# Fitting a nanobody to the helices of a DUF3310 protein

An arginine flanked by two glutamates marks one edge of a largely hydrophobic, helical patch on our target, a DUF3310 domain-containing protein from Pseudomonadales. The binder is a 113-residue nanobody modelled against this patch.

Target sequence: MVNHPPHYTGHPSGVECIEVAEHLPFCLGNAFEYLYLRDAKGNPLENIEKAIWYVNRHQETYPDKPALPEEAREALGMIVVHEPHPFGAAMLLIAGPQQCGSYDACMEMLKAEAERLRSGAAPRQAA

Starting nanobody: QVQLQESGGGLVQAGGSLRLSCAASGNTYLFNFVGWYRQAPGKEREFVAAIFSDGFTLYADSVKGRFTISRDNAKNTVYLQMNSLKPEDTAVYYCASLLPDYWGQGTQVTVSS

Structure prediction before any mutation:
Amino acid sequence: MVNHPPHYTGHPSGVECIEVAEHLPFCLGNAFEYLYLRDAKGNPLENIEKAIWYVNRHQETYPDKPALPEEAREALGMIVVHEPHPFGAAMLLIAGPQQCGSYDACMEMLKAEAERLRSGAAPRQAA
Amino acid sequence: QVQLQESGGGLVQAGGSLRLSCAASGNTYLFNFVGWYRQAPGKEREFVAAIFSDGFTLYADSVKGRFTISRDNAKNTVYLQMNSLKPEDTAVYYCASLLPDYWGQGTQVTVSS
């Protein structure tokens, strides 16, 4: 079993990122992880910008995604209900069923949050 | 603009039941992820239950087995059936959508011992 440092594993859902991310195509898995760990590792603004880059890359090159198995859908659902807007919605668009919406909507929400942070607003944290 | 309207709250005796409804006004869209949250006085808002557009459901551990979330897509309405109610279930219950990000005004549920 891989243990994470306490400050790194404190997501309020109690659900590990890998339970969702390992079922995603490479770029979407990276985007999901940058959002999940946005406050635990590095700079929140940079992590959001990296997530945007990976979502856009996925859309440009290989936009398909497989449906998550039931266990990963449950994991995703539990993560997103503990996330503040826009992160719960963005994660749902990255990892959820295809009919949830578009990658453009995901990137628009994240870009607005990045701009909010650039203007000096406080990071929004999972609870 | 879309608004979520909760109804069905009230005062109920412990062990009793209530059914909450969440309807979207002026909206024909199916919500992709709709959830119920609750907030007791002086406490943080907490997750209760959620449902995807295809019927997949989620529950907080504290309500699992007692509460059932369902949806009626024809009426664009989500329901929360609350059975075996306890005093600790007393809270304002909010209906919320993640996609789009909309919140209801809340409905009070009070469970007396």
């Amino acid at each position: 079993m891989v243990n994470h440092p306490p400050h790194y594993t404190g997501h309020p859902s109690g659900v590990e990122c890998i339970e969702v991310a390992e079922h995603l195509p490479f770029c979407l898995g990276n985007a999901f992880e940058y959002l999940y760990l946005r406050d635990a590792k590095g700079n929140p603004l940079e992590n959001i910008e990296k997530a945007i880059w990976y979502v856009n890359r996925h859309q440009e090159t290989y936009p398909d995604k497989p449906a998550l198995p039931e266990e990963a859908r449950e994991a995703l659902g539990m993560i997103v209900v503990h996330e503040p807007h826009p992160f719960g919605a963005a994660m749902l668009l990255i990892a959820g069923p295809q009919q949830c919406g578009s990658y453009d909507a995901c990137m628009e929400m994240l870009k607005a949050e990045a701009e909010r942070l650039r203007s000096g607003a406080a990071p929004r944290q999972a609870a | 603009q879309v608004q979520l309207q909760e109804s069905g709250g009230g005062l109920v005796q412990a062990g009793g039941s209530l059914r909450l409804s969440c309807a979207a006004s002026g909206n024909t869209y199916l919500f992709n992820f709709v959830g119920w949250y609750r907030q007791a006085p002086g406490k943080e808002r907490e997750f209760v239950a959620a449902i995807f557009s295809d019927g997949f459901t989620l529950y907080a551990d504290s309500v699992k087995g007692r509460f059932t979330i369902s949806r009626d897509n024809a009426k664009n309405t989500v329901y929360l059936q609350m059975n075996s109610l306890k005093p600790e279930d007393t809270a304002v219950y909010y209906c919320a959508s993640l996609l789009p990000d909309y919140w209801g005004q809340g409905t009070q549920v009070t469970v007396s011992s």

At the start, the nanobody's CDR2 loop sits around that arginine, target Arg73, while CDR1 and CDR3 cover the hydrophobic surface around target Val80 and Leu92. Residues are numbered sequentially along each chain, not by an antibody scheme.

Each design modifies the best one so far, called the baseline. All structures and effects on binding described here are computed predictions, not laboratory measurements.

## 1. Tyrosine in place of Phe33

This CDR1 replacement severely compromises predicted affinity. Phe33 rests against target Val80, Val81 and Leu92, whereas the tyrosine variant cannot be placed reliably on the target. Burying a hydroxyl among these nonpolar side chains may be too costly.

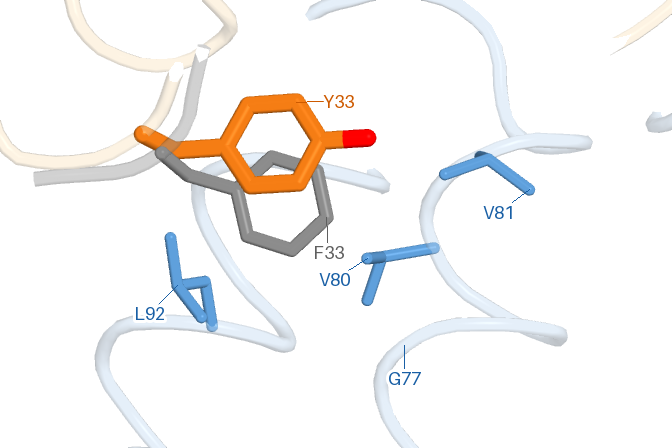
Tyrosine in place of Phe33, with the old side chain in gray, the new one in orange, and target Gly77, Val80, Val81 and Leu92 in blue. Dashes in these pictures mark polar contacts in a single prediction; the description keeps to bonds found in a majority of the models.

## 2. Tryptophan in place of Phe33

This variant is predicted to bind less strongly than the baseline. Tryptophan keeps target Val81 and Leu92 but trades Val80 for Gly77, suggesting that the larger ring fits the patch less well.

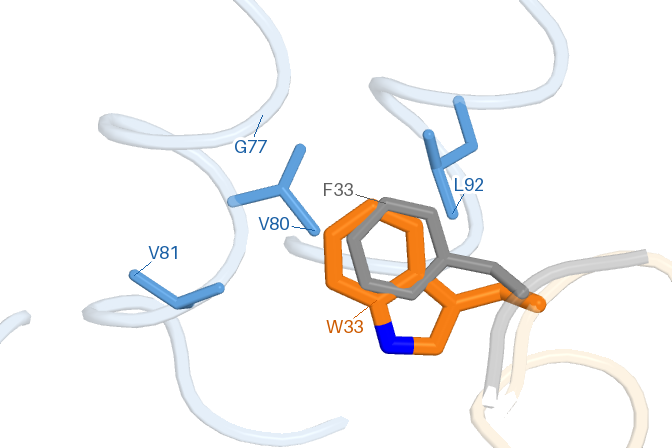
Tryptophan in place of Phe33, beside target Gly77, Val80, Val81 and Leu92.

## 3. Tryptophan in place of Phe56

In the model, this CDR2 replacement appears detrimental to binding. Phe56 lies across target Glu70, Arg73 and Glu74, whose charged tips sit on nonpolar stems. Tryptophan loses Glu70, perhaps because its broad ring follows those stems poorly.

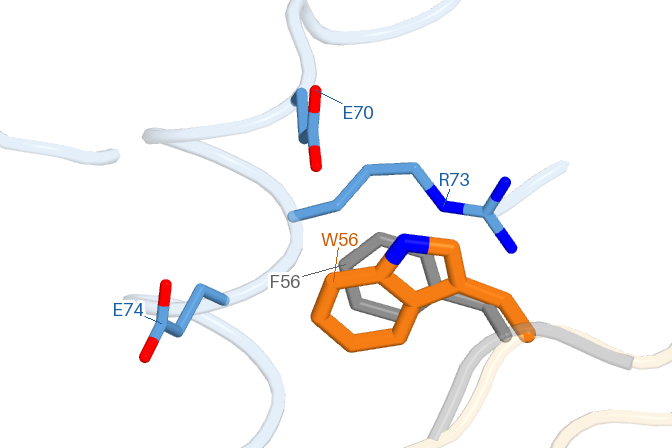
Tryptophan in place of Phe56, beside target Glu70, Arg73 and Glu74.

## 4. Aspartate in place of Phe56

The replacement lowers predicted affinity. Aspartate gives up the ring's contacts and only grazes target Arg73. It is probably too short to cover this surface, and the neighboring glutamates may repel it.

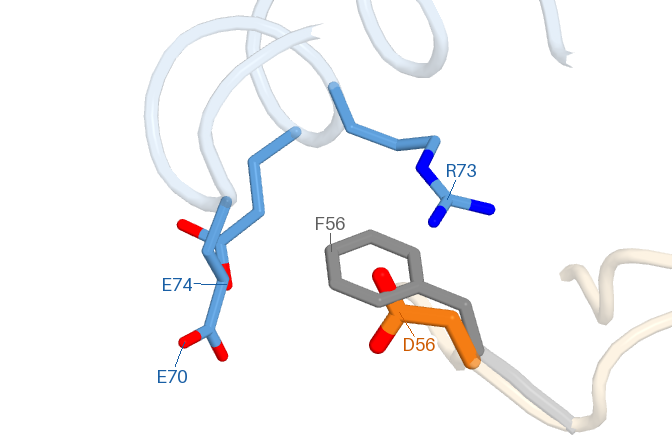
Aspartate in place of Phe56, beside target Glu70, Arg73 and Glu74.

## 5. Glycine in place of Phe33, tyrosine in place of Asp54

This variant is expected to bind far less strongly than the baseline. Gly33 makes no lasting contact, and Tyr54 leans on target Arg73 and Pro97 where aspartate forms a salt bridge to the arginine. Binder Asn32 and Leu58 also lose packing against target Cys100 and Glu74, respectively. Either replacement could drive the decline.

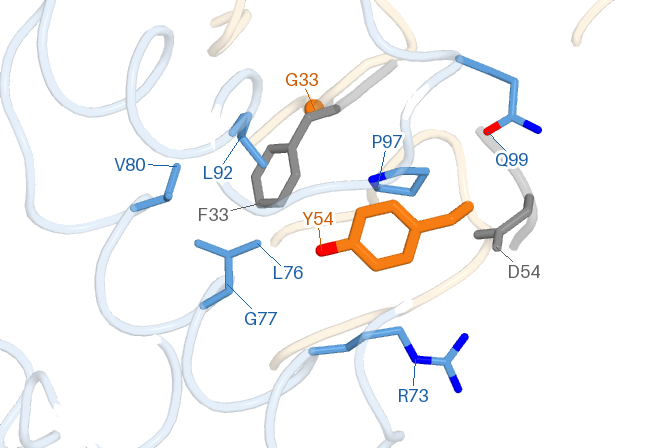
Glycine in place of Phe33 and tyrosine in place of Asp54, among target Arg73, Leu76, Gly77, Val80, Leu92, Pro97 and Gln99.

## 6. Glutamine in place of Asp54

Glutamine appears highly detrimental to predicted binding. The model finds no dependable bound arrangement, so there are no new contacts to inspect. A neutral amide cannot preserve the salt bridge to target Arg73, which suggests that the charge matters.

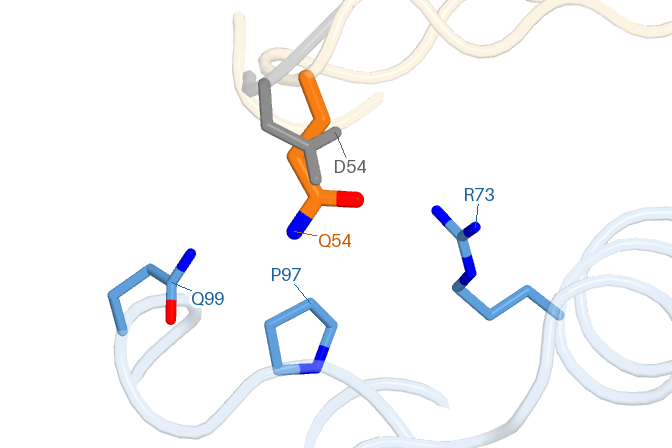
Glutamine in place of Asp54, near target Arg73, Pro97 and Gln99.

## 7. Tyrosine in place of Phe52

This CDR2 replacement boosts predicted affinity and enters the baseline. The ring still meets target Arg73 and Leu92, and now adds contact with Pro97 and a hydrogen bond to the Arg73 backbone. That partner plausibly repays the cost of taking the hydroxyl out of water.

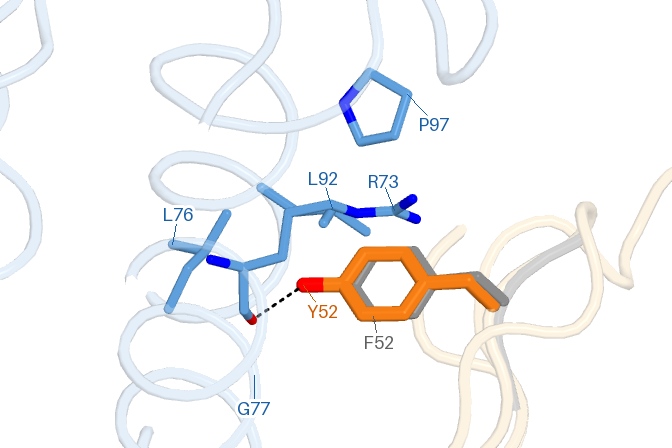
Tyrosine in place of Phe52, among target Arg73, Leu76, Gly77, Leu92 and Pro97.

## 8. Tyrosine in place of Asn32

This CDR1 variant is predicted to bind more strongly than the baseline, and Tyr32 carries forward. It gives up asparagine's hydrogen bond to the target Cys100 backbone but lies against both Pro97 and Cys100. Aromatic rings pair well with proline, which may explain the gain.

Nearby, binder Tyr52 leaves target Leu92 and Pro97 and gains a hydrogen bond to the Gly77 backbone, while binder Leu99 reaches target Cys100.

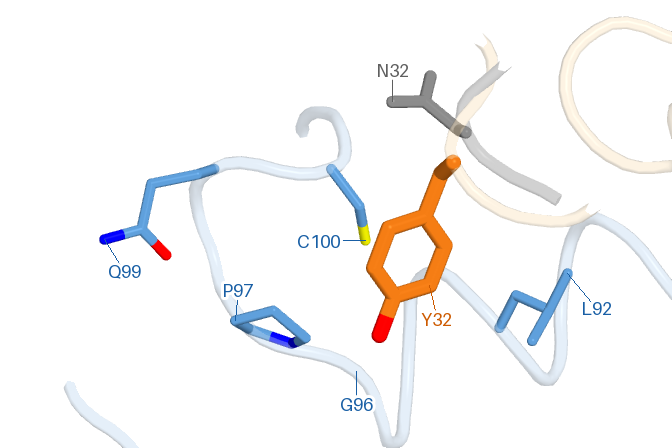
Tyrosine in place of Asn32, near target Leu92, Gly96, Pro97, Gln99 and Cys100.

## 9. Glycine in place of Phe33

On its own, glycine appears highly detrimental to modelled binding. The ring's contacts with target Gly77, Val80, Val81 and Leu92 vanish, and binder Tyr52 loses its hydrogen bond to target Arg73. Removing the ring probably hollows out the center of the interface.

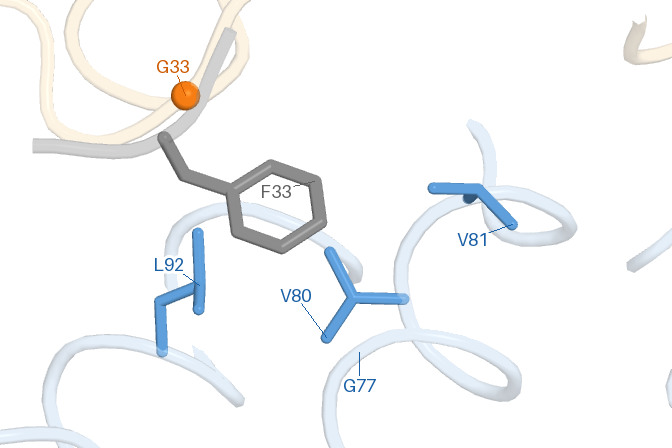
Glycine in place of Phe33, facing target Gly77, Val80, Val81 and Leu92.

## 10. Leucine in place of Tyr32, methionine in place of Leu58

Together, these replacements sharply reduce predicted affinity. Leu32 lets go of target Pro97 and Cys100 and merely brushes Leu92 and Gln99. In CDR2, Met58 keeps target Gly77 but loses Glu74 and Met78. Both positions shed contacts, so neither can be singled out.

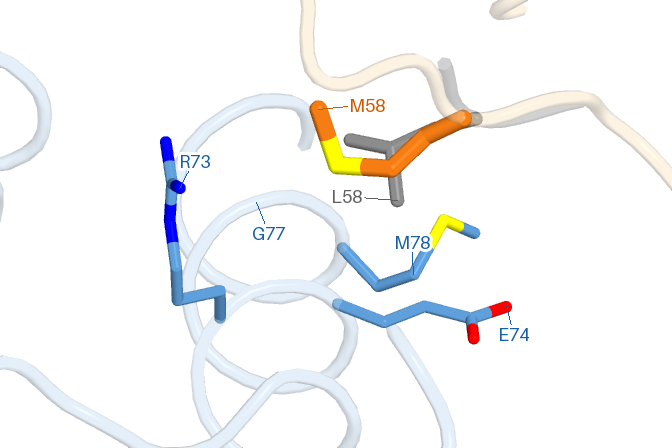
Methionine in place of Leu58, beside target Arg73, Glu74, Gly77 and Met78.

## 11. Arginine in place of Asp101

This CDR3 variant is expected to bind about as strongly as the baseline, which keeps Asp101. Either side chain touches target His85, so that contact seems to depend little on charge.

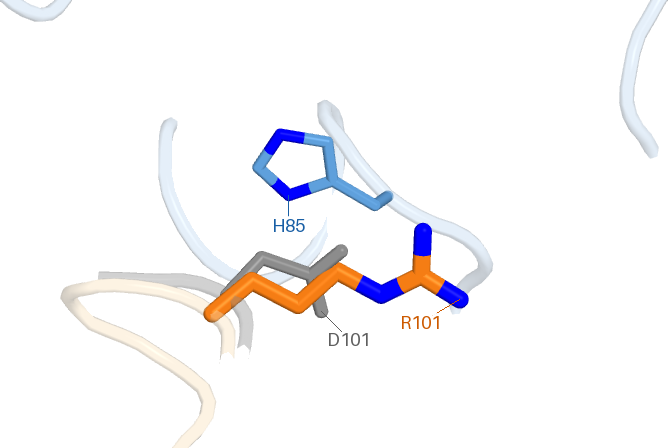
Arginine in place of Asp101, next to target His85.

## 12. Leucine in place of Phe56, serine in place of Pro100

The pair appears beneficial to predicted binding, and both join the baseline. Leu56 covers target Glu70, Arg73 and Glu74, as phenylalanine does. In CDR3, where proline has no stable contact, Ser100 makes a backbone hydrogen bond to target His85. Framework Tyr37 also gains a hydrogen bond to the target Val81 backbone.

Removing proline may let the loop settle closer, but the credit cannot be divided between the replacements.

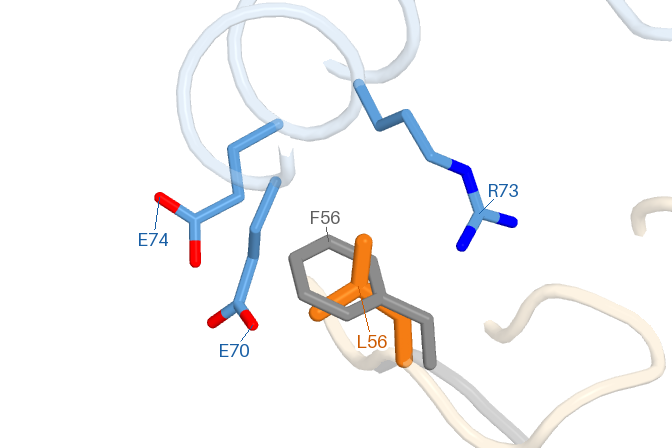
Leucine in place of Phe56, beside target Glu70, Arg73 and Glu74.

## 13. Tyrosine in place of Leu56

The replacement compromises computed affinity. Tyrosine keeps target Glu70 and Glu74 and hydrogen bonds to the latter, but loses Arg73. A bond that likely competes with water may not make up for a poorer fit.

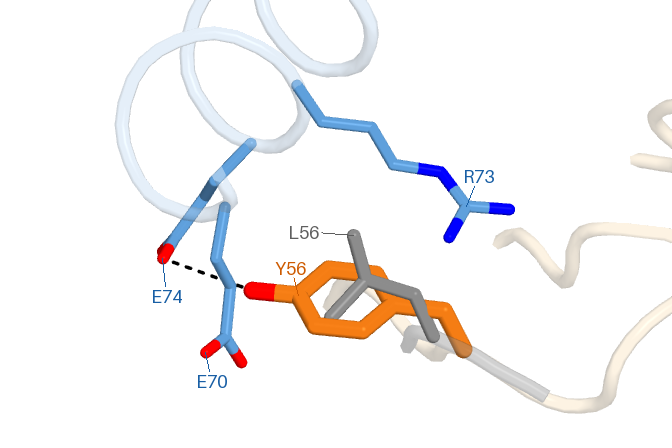
Tyrosine in place of Leu56, beside target Glu70, Arg73 and Glu74.

## 14. Isoleucine in place of Phe33, tyrosine in place of Leu98

In the model, this variant seems to bind less strongly than the baseline. Of phenylalanine's partners, Ile33 retains only target Leu92. In CDR3, Tyr98 presses on target Val80 and Val81, which leucine only skims, while binder Ser100 loses its hydrogen bond. The new ring may be a poor substitute for the old, though the two effects are not separated.

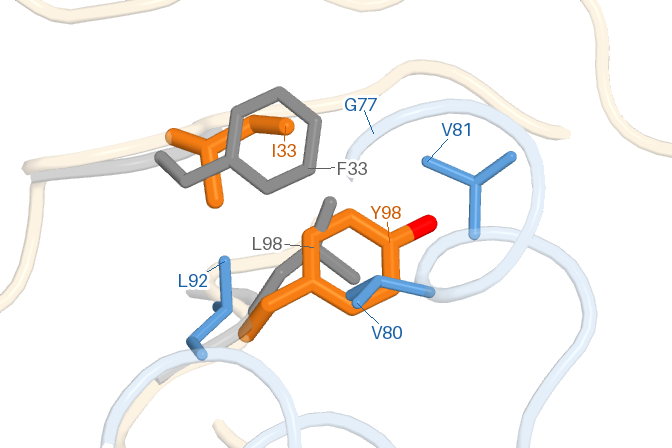
Isoleucine in place of Phe33 and tyrosine in place of Leu98, facing target Gly77, Val80, Val81 and Leu92.

## 15. Methionine in place of Ala50

This CDR2 replacement appears detrimental to predicted binding. Alanine hardly reaches target Val81, whereas methionine contacts both Gly77 and Val81. Binder Phe33, however, loses target Gly77, Val80 and Val81 and meets Cys100 instead, as though crowded out of its seat.

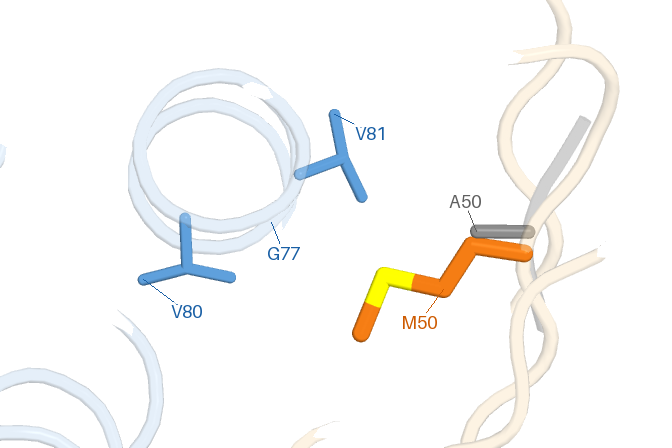
Methionine in place of Ala50, facing target Gly77, Val80 and Val81.

## 16. Arginine in place of Tyr29

This CDR1 replacement leaves predicted affinity about the same and is not kept. Tyrosine makes only glancing contact with target Cys100 and arginine finds no consistent partner, so the position looks peripheral.

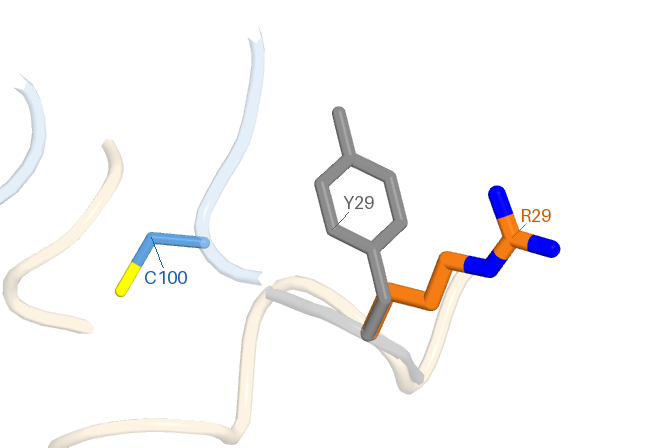
Arginine in place of Tyr29, with target Cys100.

## 17. Tyrosine in place of Leu56, tryptophan in place of Ser100

This variant is predicted to bind less strongly than the baseline. Tyr56 again hydrogen bonds to target Glu74, this time keeping Arg73 too, so losing the arginine may not fully explain design 13. Trp100 reaches target Met109 but forfeits the hydrogen bond to His85. Since tyrosine alone is already unfavorable, tryptophan's share is unclear.

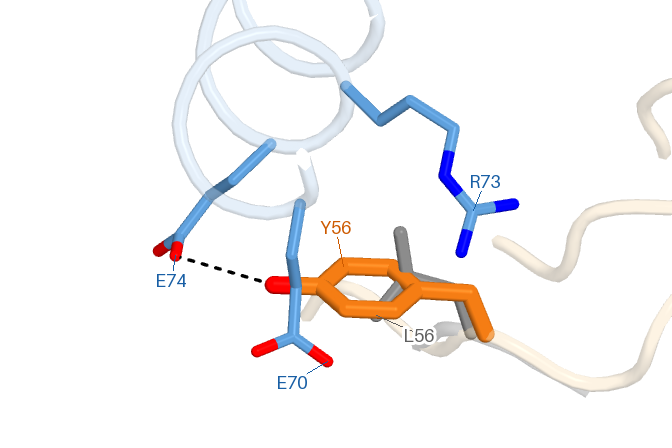
Tyrosine in place of Leu56, alongside target Glu70, Arg73 and Glu74.

## What this target wants from a binder

The best overall is design 12, which carries Tyr32, Tyr52, Leu56 and Ser100. It has a confidently modelled interface and is predicted to bind far better than the starting nanobody.

Final sequence: QVQLQESGGGLVQAGGSLRLSCAASGNTYLFYFVGWYRQAPGKEREFVAAIYSDGLTLYADSVKGRFTISRDNAKNTVYLQMNSLKPEDTAVYYCASLLSDYWGQGTQVTVSS

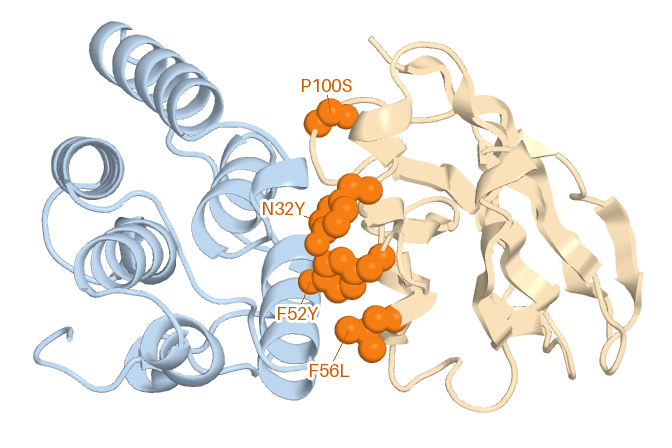
The final complex, with the target in pale blue, the nanobody in pale orange, and side chains that differ from the start as orange spheres.

The predictions favor phenylalanine at binder position 33, seated on target Gly77, Val80, Val81 and Leu92, with a small residue at position 50 to leave it room. Binder Phe47, Leu58 and Leu99 extend this hydrophobic contact, though none is tested alone.

Around target Arg73, they favor aspartate at binder position 54 for the salt bridge and tyrosine at 52 for hydrogen bonds to the helix backbone. Tyrosine at 32 suits target Pro97 and Cys100. Leucine at 56 and serine at 100 are favored as a pair, while positions 29 and 101 each tolerate arginine.

The predictions argue against shrinking, enlarging or adding a hydroxyl to binder Phe33, neutralizing Asp54, or putting tryptophan, tyrosine or aspartate at position 56. They also caution against gaining a contact by displacing a well-seated neighbor.